# Side-chain replacements in a minibinder against NuoE

The target was the bacterial NADH-quinone oxidoreductase subunit NuoE.

Target sequence: MSEPQQQPISHSARLATLDTTHPSGDPRFADLDRIMATYNHEPTSLIQILHAAQQMFGYLGADVLRYIATSLKLPISHVYGVVTFYHLFTMKPRGKHTIMVCRGTGCHVRGADAVLATLEKELGIKEGETTKDGMFSLATARCIGACALAPAIAVSDDVYGKLTPDKVKELVQTDLKKYT

Starting binder: GDMYEEEKELFEKAKELAEELIEKTGNEELKEFFEAMEKKYNSTDEADEDLFYMIELFYEYLKYLKEQ

Structure prediction before any mutation:
Amino acid sequence: MSEPQQQPISHSARLATLDTTHPSGDPRFADLDRIMATYNHEPTSLIQILHAAQQMFGYLGADVLRYIATSLKLPISHVYGVVTFYHLFTMKPRGKHTIMVCRGTGCHVRGADAVLATLEKELGIKEGETTKDGMFSLATARCIGACALAPAIAVSDDVYGKLTPDKVKELVQTDLKKYT
Amino acid sequence: GDMYEEEKELFEKAKELAEELIEKTGNEELKEFFEAMEKKYNSTDEADEDLFYMIELFYEYLKYLKEQ
């Protein structure tokens, strides 16, 4: 607590300041501490804190939720209750980039299910999951604003349209490498 | 008042503020939060301490958003 923030702090010195350092060594927990301090560690700011934590970590894992509960002096059951209540929150890993498959009525007729199935096979994951390297999460939506290009997907902000299974295989093998 | 009336009053305050903020800002995330809360409230026939707590948190979030 009394150490200057501008000095490089060795790993051993970080452990000596203990109460703010997460055992995993993940530096994002220090950032989470700063966010909670912005809200004066008030339990009534739980939604604001969860929202920020999800943006920082990509999802609300058990270790993050326990850390928040401990820091705000809340029962873990109350924190889980809030997280599971709001569909915006997820306790499943999110990738750095989200691949969104359009499954609206127009895209469904033109083969969005085959596009999704091919993505699942090529990425080795199912809808709602994230690749092992943490780079891509796979999701579906009713409309991504590209129905004229059906079947379409979005990778973060980039739209890829008029897809076939063969084009999806090529996309995974080539275009997705630019996101890594 | 009793727990049921306090919960109803708090929900109505939250609903009014949420609708105001959604209309003014078009905040889709807030709309999703509000729809979930409203659906749960309308499906609950009796006072529920867990629901009351959830409404309190949501109302605090709305006040925070208004201050932004």
């Amino acid at each position: 607590m009394s150490e200057p923030q501008q000095q490089p702090i060795s790993h051993s010195a970080r452990l000596a300041t203990l109460d703010t350092t997460h055992p995993s060594g993940d530096p994002r927990f220090a950032d989470l501490d700063r966010i909670m301090a912005t809200y004066n560690h008030e339990p009534t700011s739980l939604i604001q804190i969860l929202h920020a934590a999800q943006q920082m970590f990509g999802y609300l894992g058990a270790d993050v939720l326990r850390y928040i509960a401990t820091s705000l002096k809340l029962p873990i059951s109350h924190v889980y209750g809030v997280v599971t209540f709001y569909h915006l929150f997820t306790m499943k890993p999110r990738g750095k980039h989200t691949i969104m498959v359009c499954r609206g009525t127009g895209c469904h007729v033109r083969g969005a299910d085959a596009v999704l199935a091919t993505l699942e096979k090529e990425l080795g994951i199912k809808e709602g999951e994230t690749t092992k390297d943490g780079m891509f999460s796979l999701a579906t939506a009713r409309c991504i604003g590209a129905c004229a290009l059906a079947p379409a997907i979005a990778v973060s902000d980039d739209v890829y349209g008029k897809l076939t299974p063969d084009k999806v295989k090529e996309l995974v093998q080539t275009d997705l490498k630019k996101y890594t | 008042g009793d727990m049921y009336e306090e919960e109803k009053e708090l929900f109505e305050k939250a609903k009014e503020l949420a609708e105001e903020l959604i209309e003014k800002t078009g905040n889709e995330e807030l709309k999703e939060f509000f729809e979930a809360m409203e659906k749960k409230y309308n499906s609950t026939d009796e006072a529920d301490e867990d629901l009351f707590y959830m409404i309190e948190l949501f109302y605090e979030y709305l006040k925070y958003l208004k201050e932004q």

All structures and binding effects here are model predictions, and experiments might show something different.

## A36I and L57N

Binder A36, in helix 2, touched target Y86, while L57, in helix 3, lay against target T44, L46 and I47. Predicted affinity was lower than for the starting design, which remained the reference. The variant could not be placed reliably. Asparagine may have suited the greasy L46/I47 patch poorly, though isoleucine could also have crowded Y86.

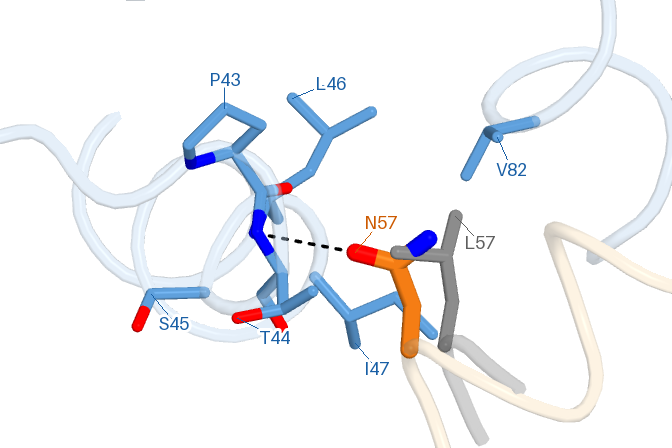
Binder L57N near target T44, L46 and I47, with the old side chain gray, the new one orange and target residues blue. Throughout, dashed lines are the polar contacts of just the one model drawn; some don't hold up in repeat predictions, and the text doesn't count them.

## F33D and Y53L

Binder F33 sat among target I47, Y86, L88 and F89, and Y53 rested on target H78. This variant was predicted to bind worse, and its position was uncertain. Burying a carboxylate among hydrophobic groups is costly, making F33D a plausible cause.

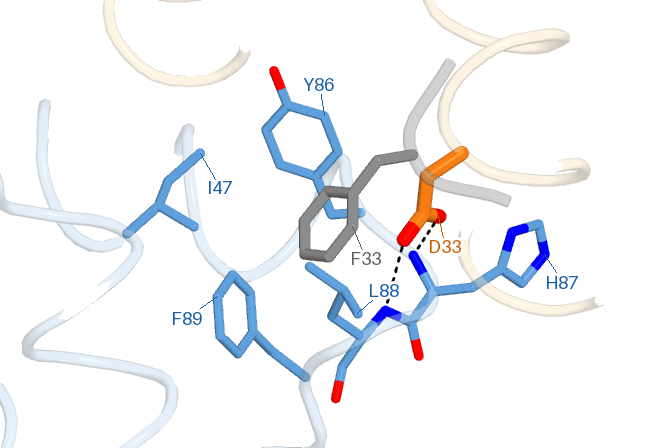
Binder F33D beside target I47, Y86, L88 and F89.

## E7Q, E29F and M54H

Binder E7, in helix 1, had no lasting target contact. E29 hydrogen-bonded to target H51 and touched L88, while M54 covered target G81, V82, F85 and Y86. The modelled interface deteriorated. No dependable pose emerged, perhaps because a rigid imidazole fitted less well than flexible methionine.

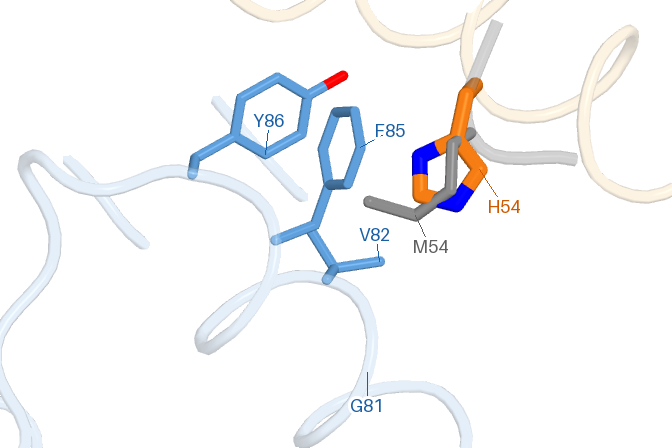
Binder M54H with target G81, V82, F85 and Y86.

## F33L, A36Q and M54H

The binder's original F33, A36 and M54 all met target Y86, with F33 also reaching I47, L88 and F89. Predicted affinity fell, and the binding mode was unresolved. M54H was shared with the previous variant, which raised suspicion without isolating it.

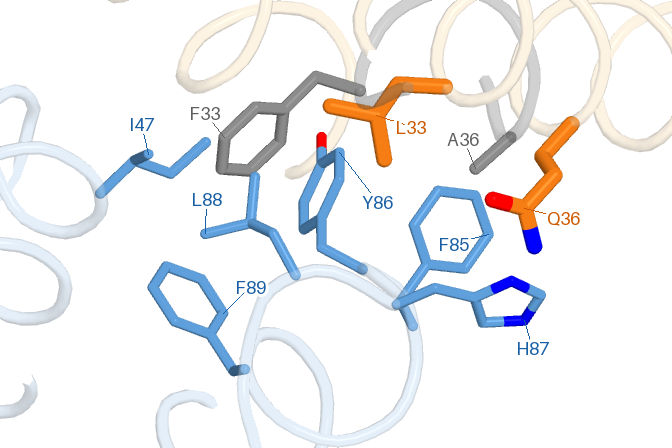
Binder F33L and A36Q near target Y86, H87, L88 and F89.

## Y53D and Y61E

These helix 3 tyrosines contacted target H78 (from Y53) and target I47 and Q48 (from Y61). With both made acidic, the binder was predicted to bind worse. It found no clear placement, plausibly because carboxylates could not replace the broad ring surfaces.

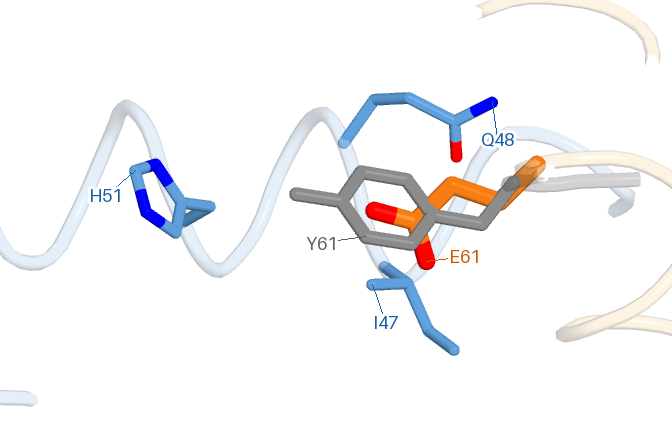
Binder Y61E overlaid on the reference pose, near target I47, Q48 and H51.

## E29F, F52M and Y61F

Binder E29 met target H51 and L88, F52 had no persistent partner on the target, and Y61 leaned on target I47 and Q48. Predicted affinity was lower. Without a trustworthy pose, the contacts offered no explanation.

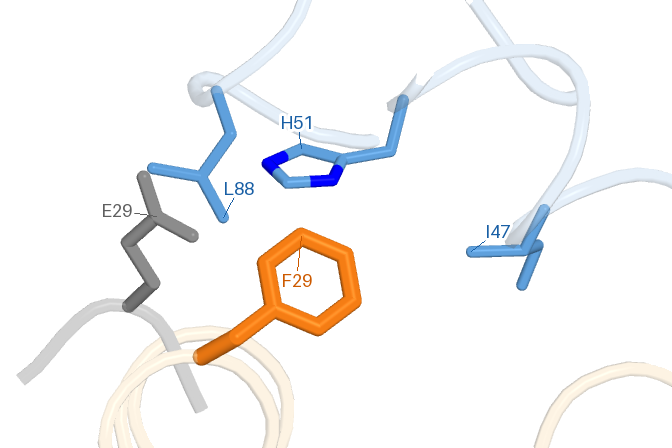
Binder E29F beside target I47, H51 and L88.

## A36Q and M37L

In helix 2, binder A36 touched target Y86 and M37 touched target F85. The modelled interface improved greatly, and this variant became the reference.

Q36 kept the Y86 contact and reached target H87, hydrogen-bonding to both its backbone and its side chain. L37 stayed against F85. Glutamine's long, amide-tipped side chain probably anchored this target loop, although leucine may have contributed. A36Q had also appeared in a variant with lower predicted affinity, so its companions evidently mattered.

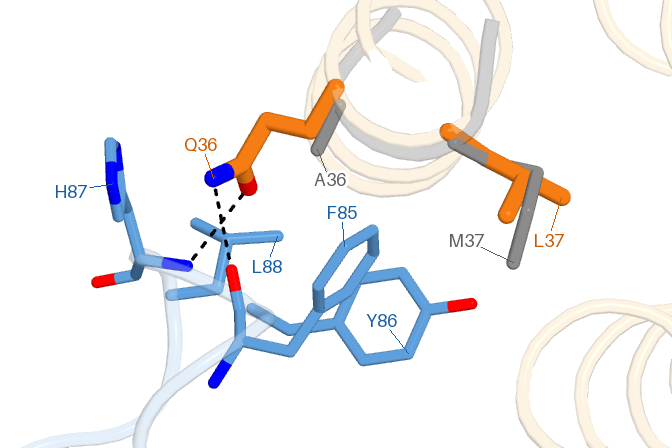
Binder A36Q and M37L against target F85, Y86, H87 and L88.

## F33L and M54N

Binder F33 occupied the target's I47/Y86/L88/F89 patch. M54 touched target G81, V82 and F85 and made a backbone hydrogen bond with Y86. The variant was predicted to bind far worse and had no reliable pose. Shrinking both side chains together may have removed too much nonpolar surface.

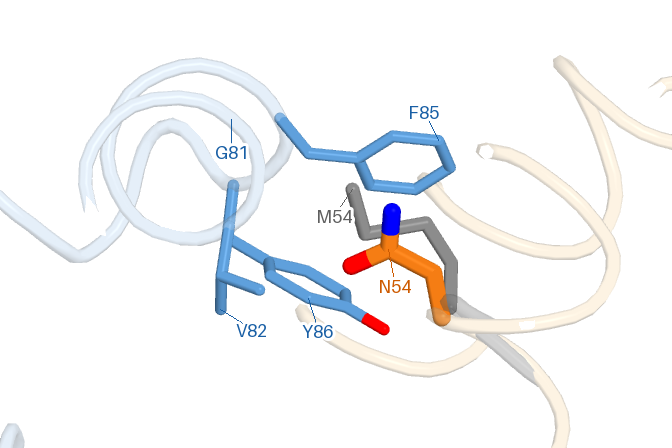
Binder M54N near target G81, V82, F85 and Y86.

## E29L, Q36A and Y64A

Each original binder residue made a hydrogen bond to the target: E29 to H51, Q36 to H87 and Y64 to Y39. Y64 also lay against target Q48. Predicted affinity dropped sharply. The binder's placement became uncertain, consistent with none of the new side chains being able to form those bonds.

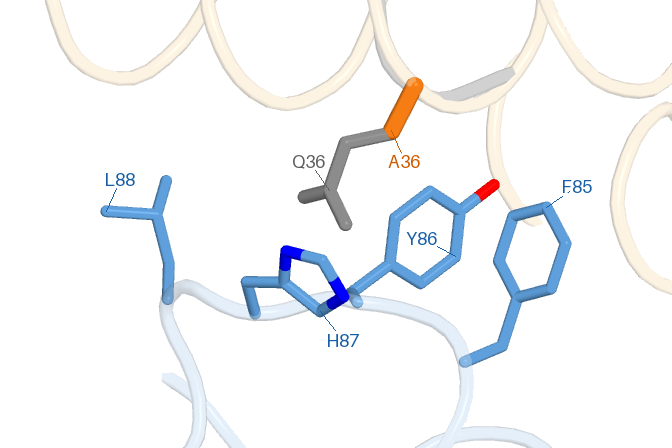
Binder Q36A overlaid on the reference pose, near target Y86, H87 and L88.

## F33W and M54E

Binder F33 and M54 flanked target Y86, with M54 extending over G81, V82 and F85. The modelled interface deteriorated severely, leaving no credible pose. Tryptophan may have been too bulky, or glutamate's charge unwelcome on that nonpolar surface.

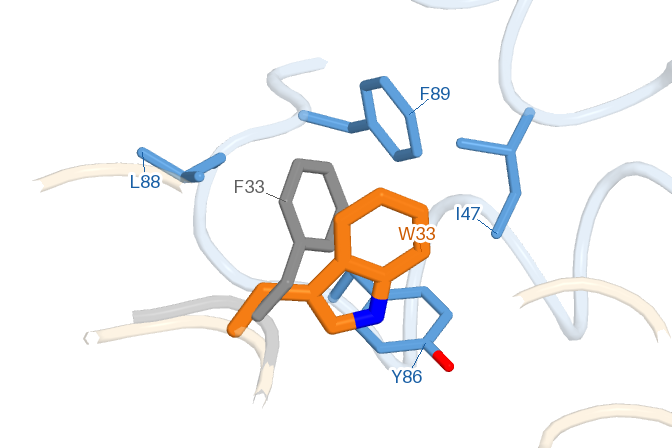
Binder F33W overlaid on the reference pose, among target I47, Y86, L88 and F89.

## E29F and F33L

Binder E29 still bonded to target H51 and touched L88. One helical turn away, F33 contacted target I47, Y86, L88 and F89. Predicted affinity was higher, so both replacements joined the reference.

F29 gave up the hydrogen bond but lay against target H51, L88 and F89, while L33 retained Y86 and L88. Binder M54 shifted its packing from target G81 to Y86. In effect, the aromatic ring had moved one turn along the helix. Each replacement had appeared without the other in variants predicted to bind worse, so leucine may have made room for the ring, though those variants also carried other changes.

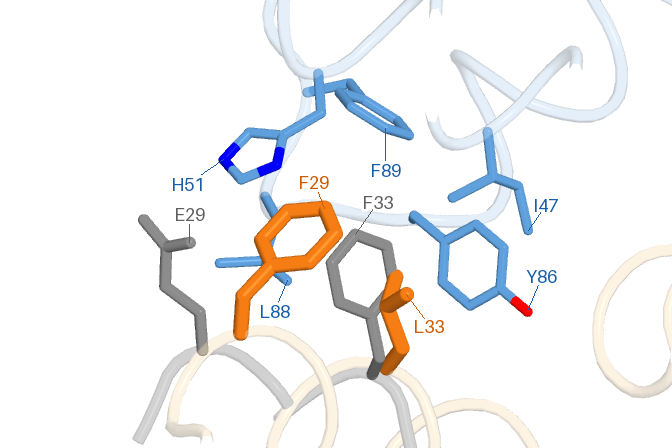
Binder E29F and F33L with target I47, H51, Y86, L88 and F89.

## Q36N and Y61D

Binder Q36 touched target Y86 and H87 and bonded to the H87 backbone, while Y61 covered target I47 and Q48. This pair was predicted to bind much worse, with no settled placement. The shorter amide may have fallen short of H87, and aspartate offered little to cover I47.

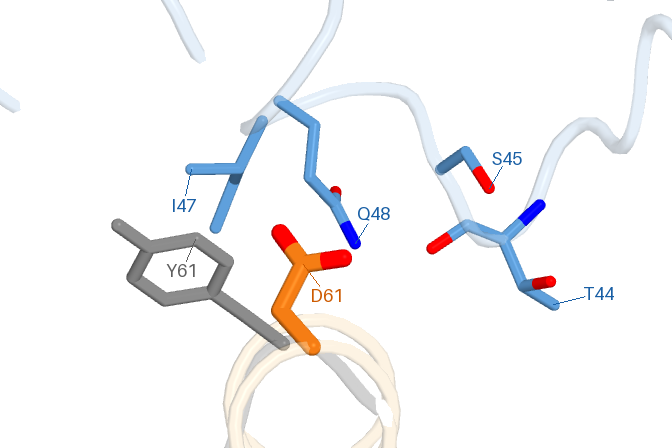
Binder Y61D overlaid on the reference pose, near target T44, I47 and Q48.

## F29L and K40R

Binder F29 contacted target H51, L88 and F89, and K40 lay alongside target F85. Predicted affinity was far lower. No pose could be trusted; leucine perhaps lacked the ring's reach, but arginine's broader tip could also have interfered.

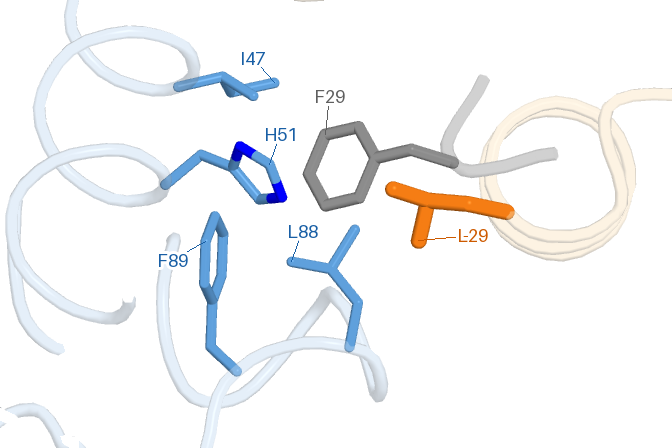
Binder F29L beside target H51, L88 and F89.

## F29Y and L33G

Binder F29 and L33 shared target L88, with F29 also meeting H51 and F89, and L33 meeting Y86. The modelled interface deteriorated badly and its geometry was unclear. Glycine removes side-chain packing and tends to destabilize helices, so the tyrosine hydroxyl need not have been responsible.

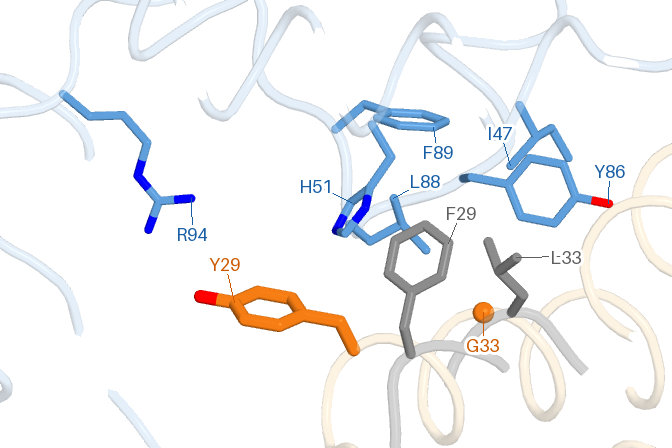
Binder F29Y and L33G near target H51, Y86, L88 and F89.

## D45K, M54N and E60D

Binder D45, in a loop, had no regular target contact. M54 touched target V82, F85 and Y86, and E60 touched target T44. Predicted affinity was essentially unchanged, and the reference was kept.

K45 stayed clear of the target, D60 retained T44, and N54 touched only F85. Binder F29, L51 and Y53 picked up target I47, F85 and V82, respectively, while Y64 lost its hydrogen bond to target Y39. Gains and losses may have cancelled, and asparagine at 54 appeared tolerable in this setting.

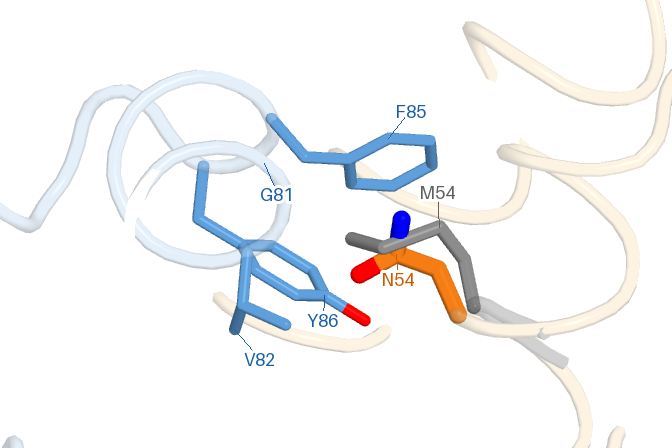
Binder M54N with target G81, V82, F85 and Y86.

## F29I, Q36L and L37Y

Along helix 2, binder F29 met target H51, L88 and F89, Q36 bonded to the target H87 backbone, and L37 touched target F85. The variant was predicted to bind far worse and could not be positioned with confidence. Losing the ring, losing the amide or crowding F85 could each have contributed.

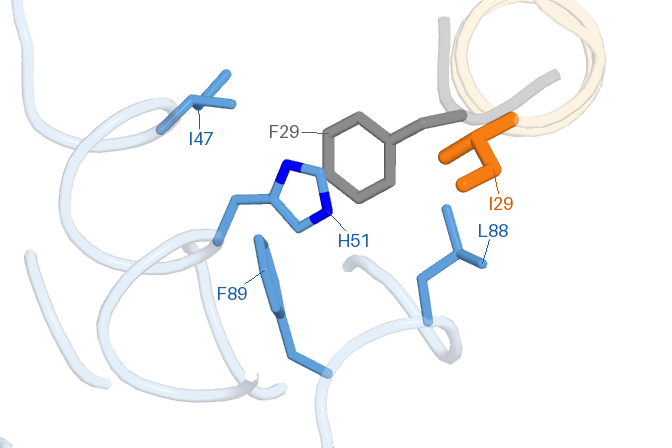
Binder F29I overlaid on the reference pose, near target H51, L88 and F89.

## M54E and E60N

Binder M54 rested on target V82, F85 and Y86, and E60 on target T44. Predicted affinity fell steeply, with no well-defined pose. As in the earlier M54E variant, a charge against this hydrophobic surface was a likely liability.

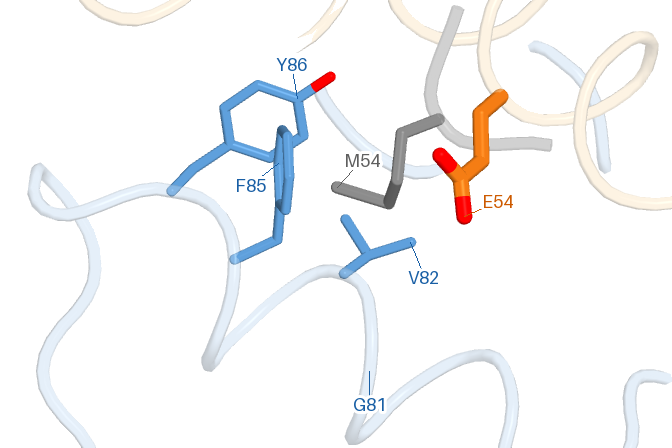
Binder M54E facing target V82, F85 and Y86.

## D50M, M54N and E60D

Binder D50, in helix 3, had no consistent target contact. M54 covered target V82, F85 and Y86, while E60 met target T44. The modelled interface improved, and all three replacements were carried forward.

M50 reached target H78 and G81, N54 touched V82 and F85, and D60 kept T44. Binder F29, L51 and Y53 again gained target I47, F85 and V82, while F29 lost F89 and Y64 lost its hydrogen bond to Y39. M54N and E60D had been neutral alongside D45K, which suggested that methionine's added nonpolar contact supplied the gain, though D45K was also absent here.

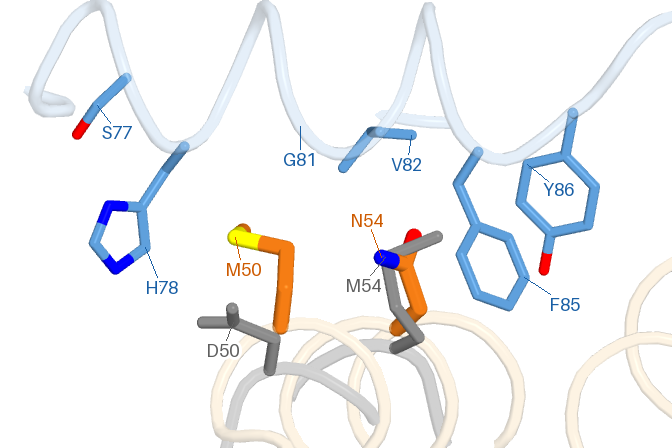
Binder D50M and M54N near target H78, G81, V82 and F85.

## The resulting design

That last variant was the best overall. It carried E29F, F33L, A36Q, M37L, D50M, M54N and E60D, had a confidently modelled interface, and was predicted to bind far better than the start.

Final binder: GDMYEEEKELFEKAKELAEELIEKTGNEFLKELFEQLEKKYNSTDEADEMLFYNIELFYDYLKYLKEQ

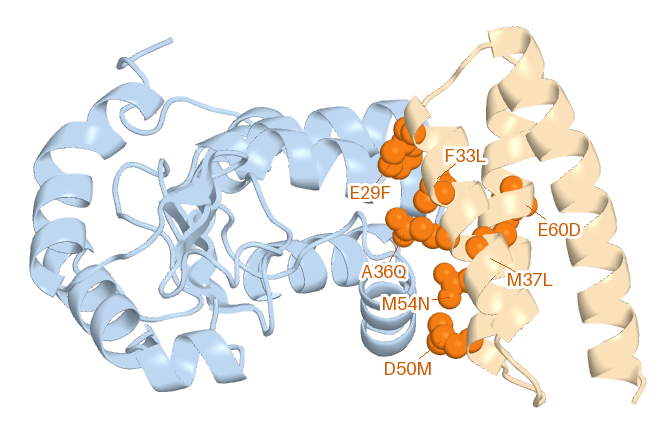
The final complex, with the target pale blue, the binder pale orange and side chains that differ from the start as orange spheres.

## What this target wants from a binder

On binder helix 2, the predictions favored phenylalanine at 29 paired with leucine at 33, together covering target I47, H51, Y86 and L88. They also favored glutamine at 36, long enough to hydrogen-bond to the target H87 backbone, with L37 and K40 alongside target F85.

On helix 3, they favored methionine at 50 against target H78 and G81, and methionine or, in a suitable setting, asparagine at 54 over target V82 and F85. The best design kept Y53 on target H78 and V82, hydrophobic L57 on target L46 and I47, and the rings of Y61 and Y64 along target I47, Q48 and Y39.

The predictions disfavored variants with acids at binder 33, 53, 54 or 61, histidine at 54, glycine or tryptophan at 33, or a replacement for Q36 or F29. Every variant combined replacements, so these preferences are inferences, and several depended on the accompanying changes.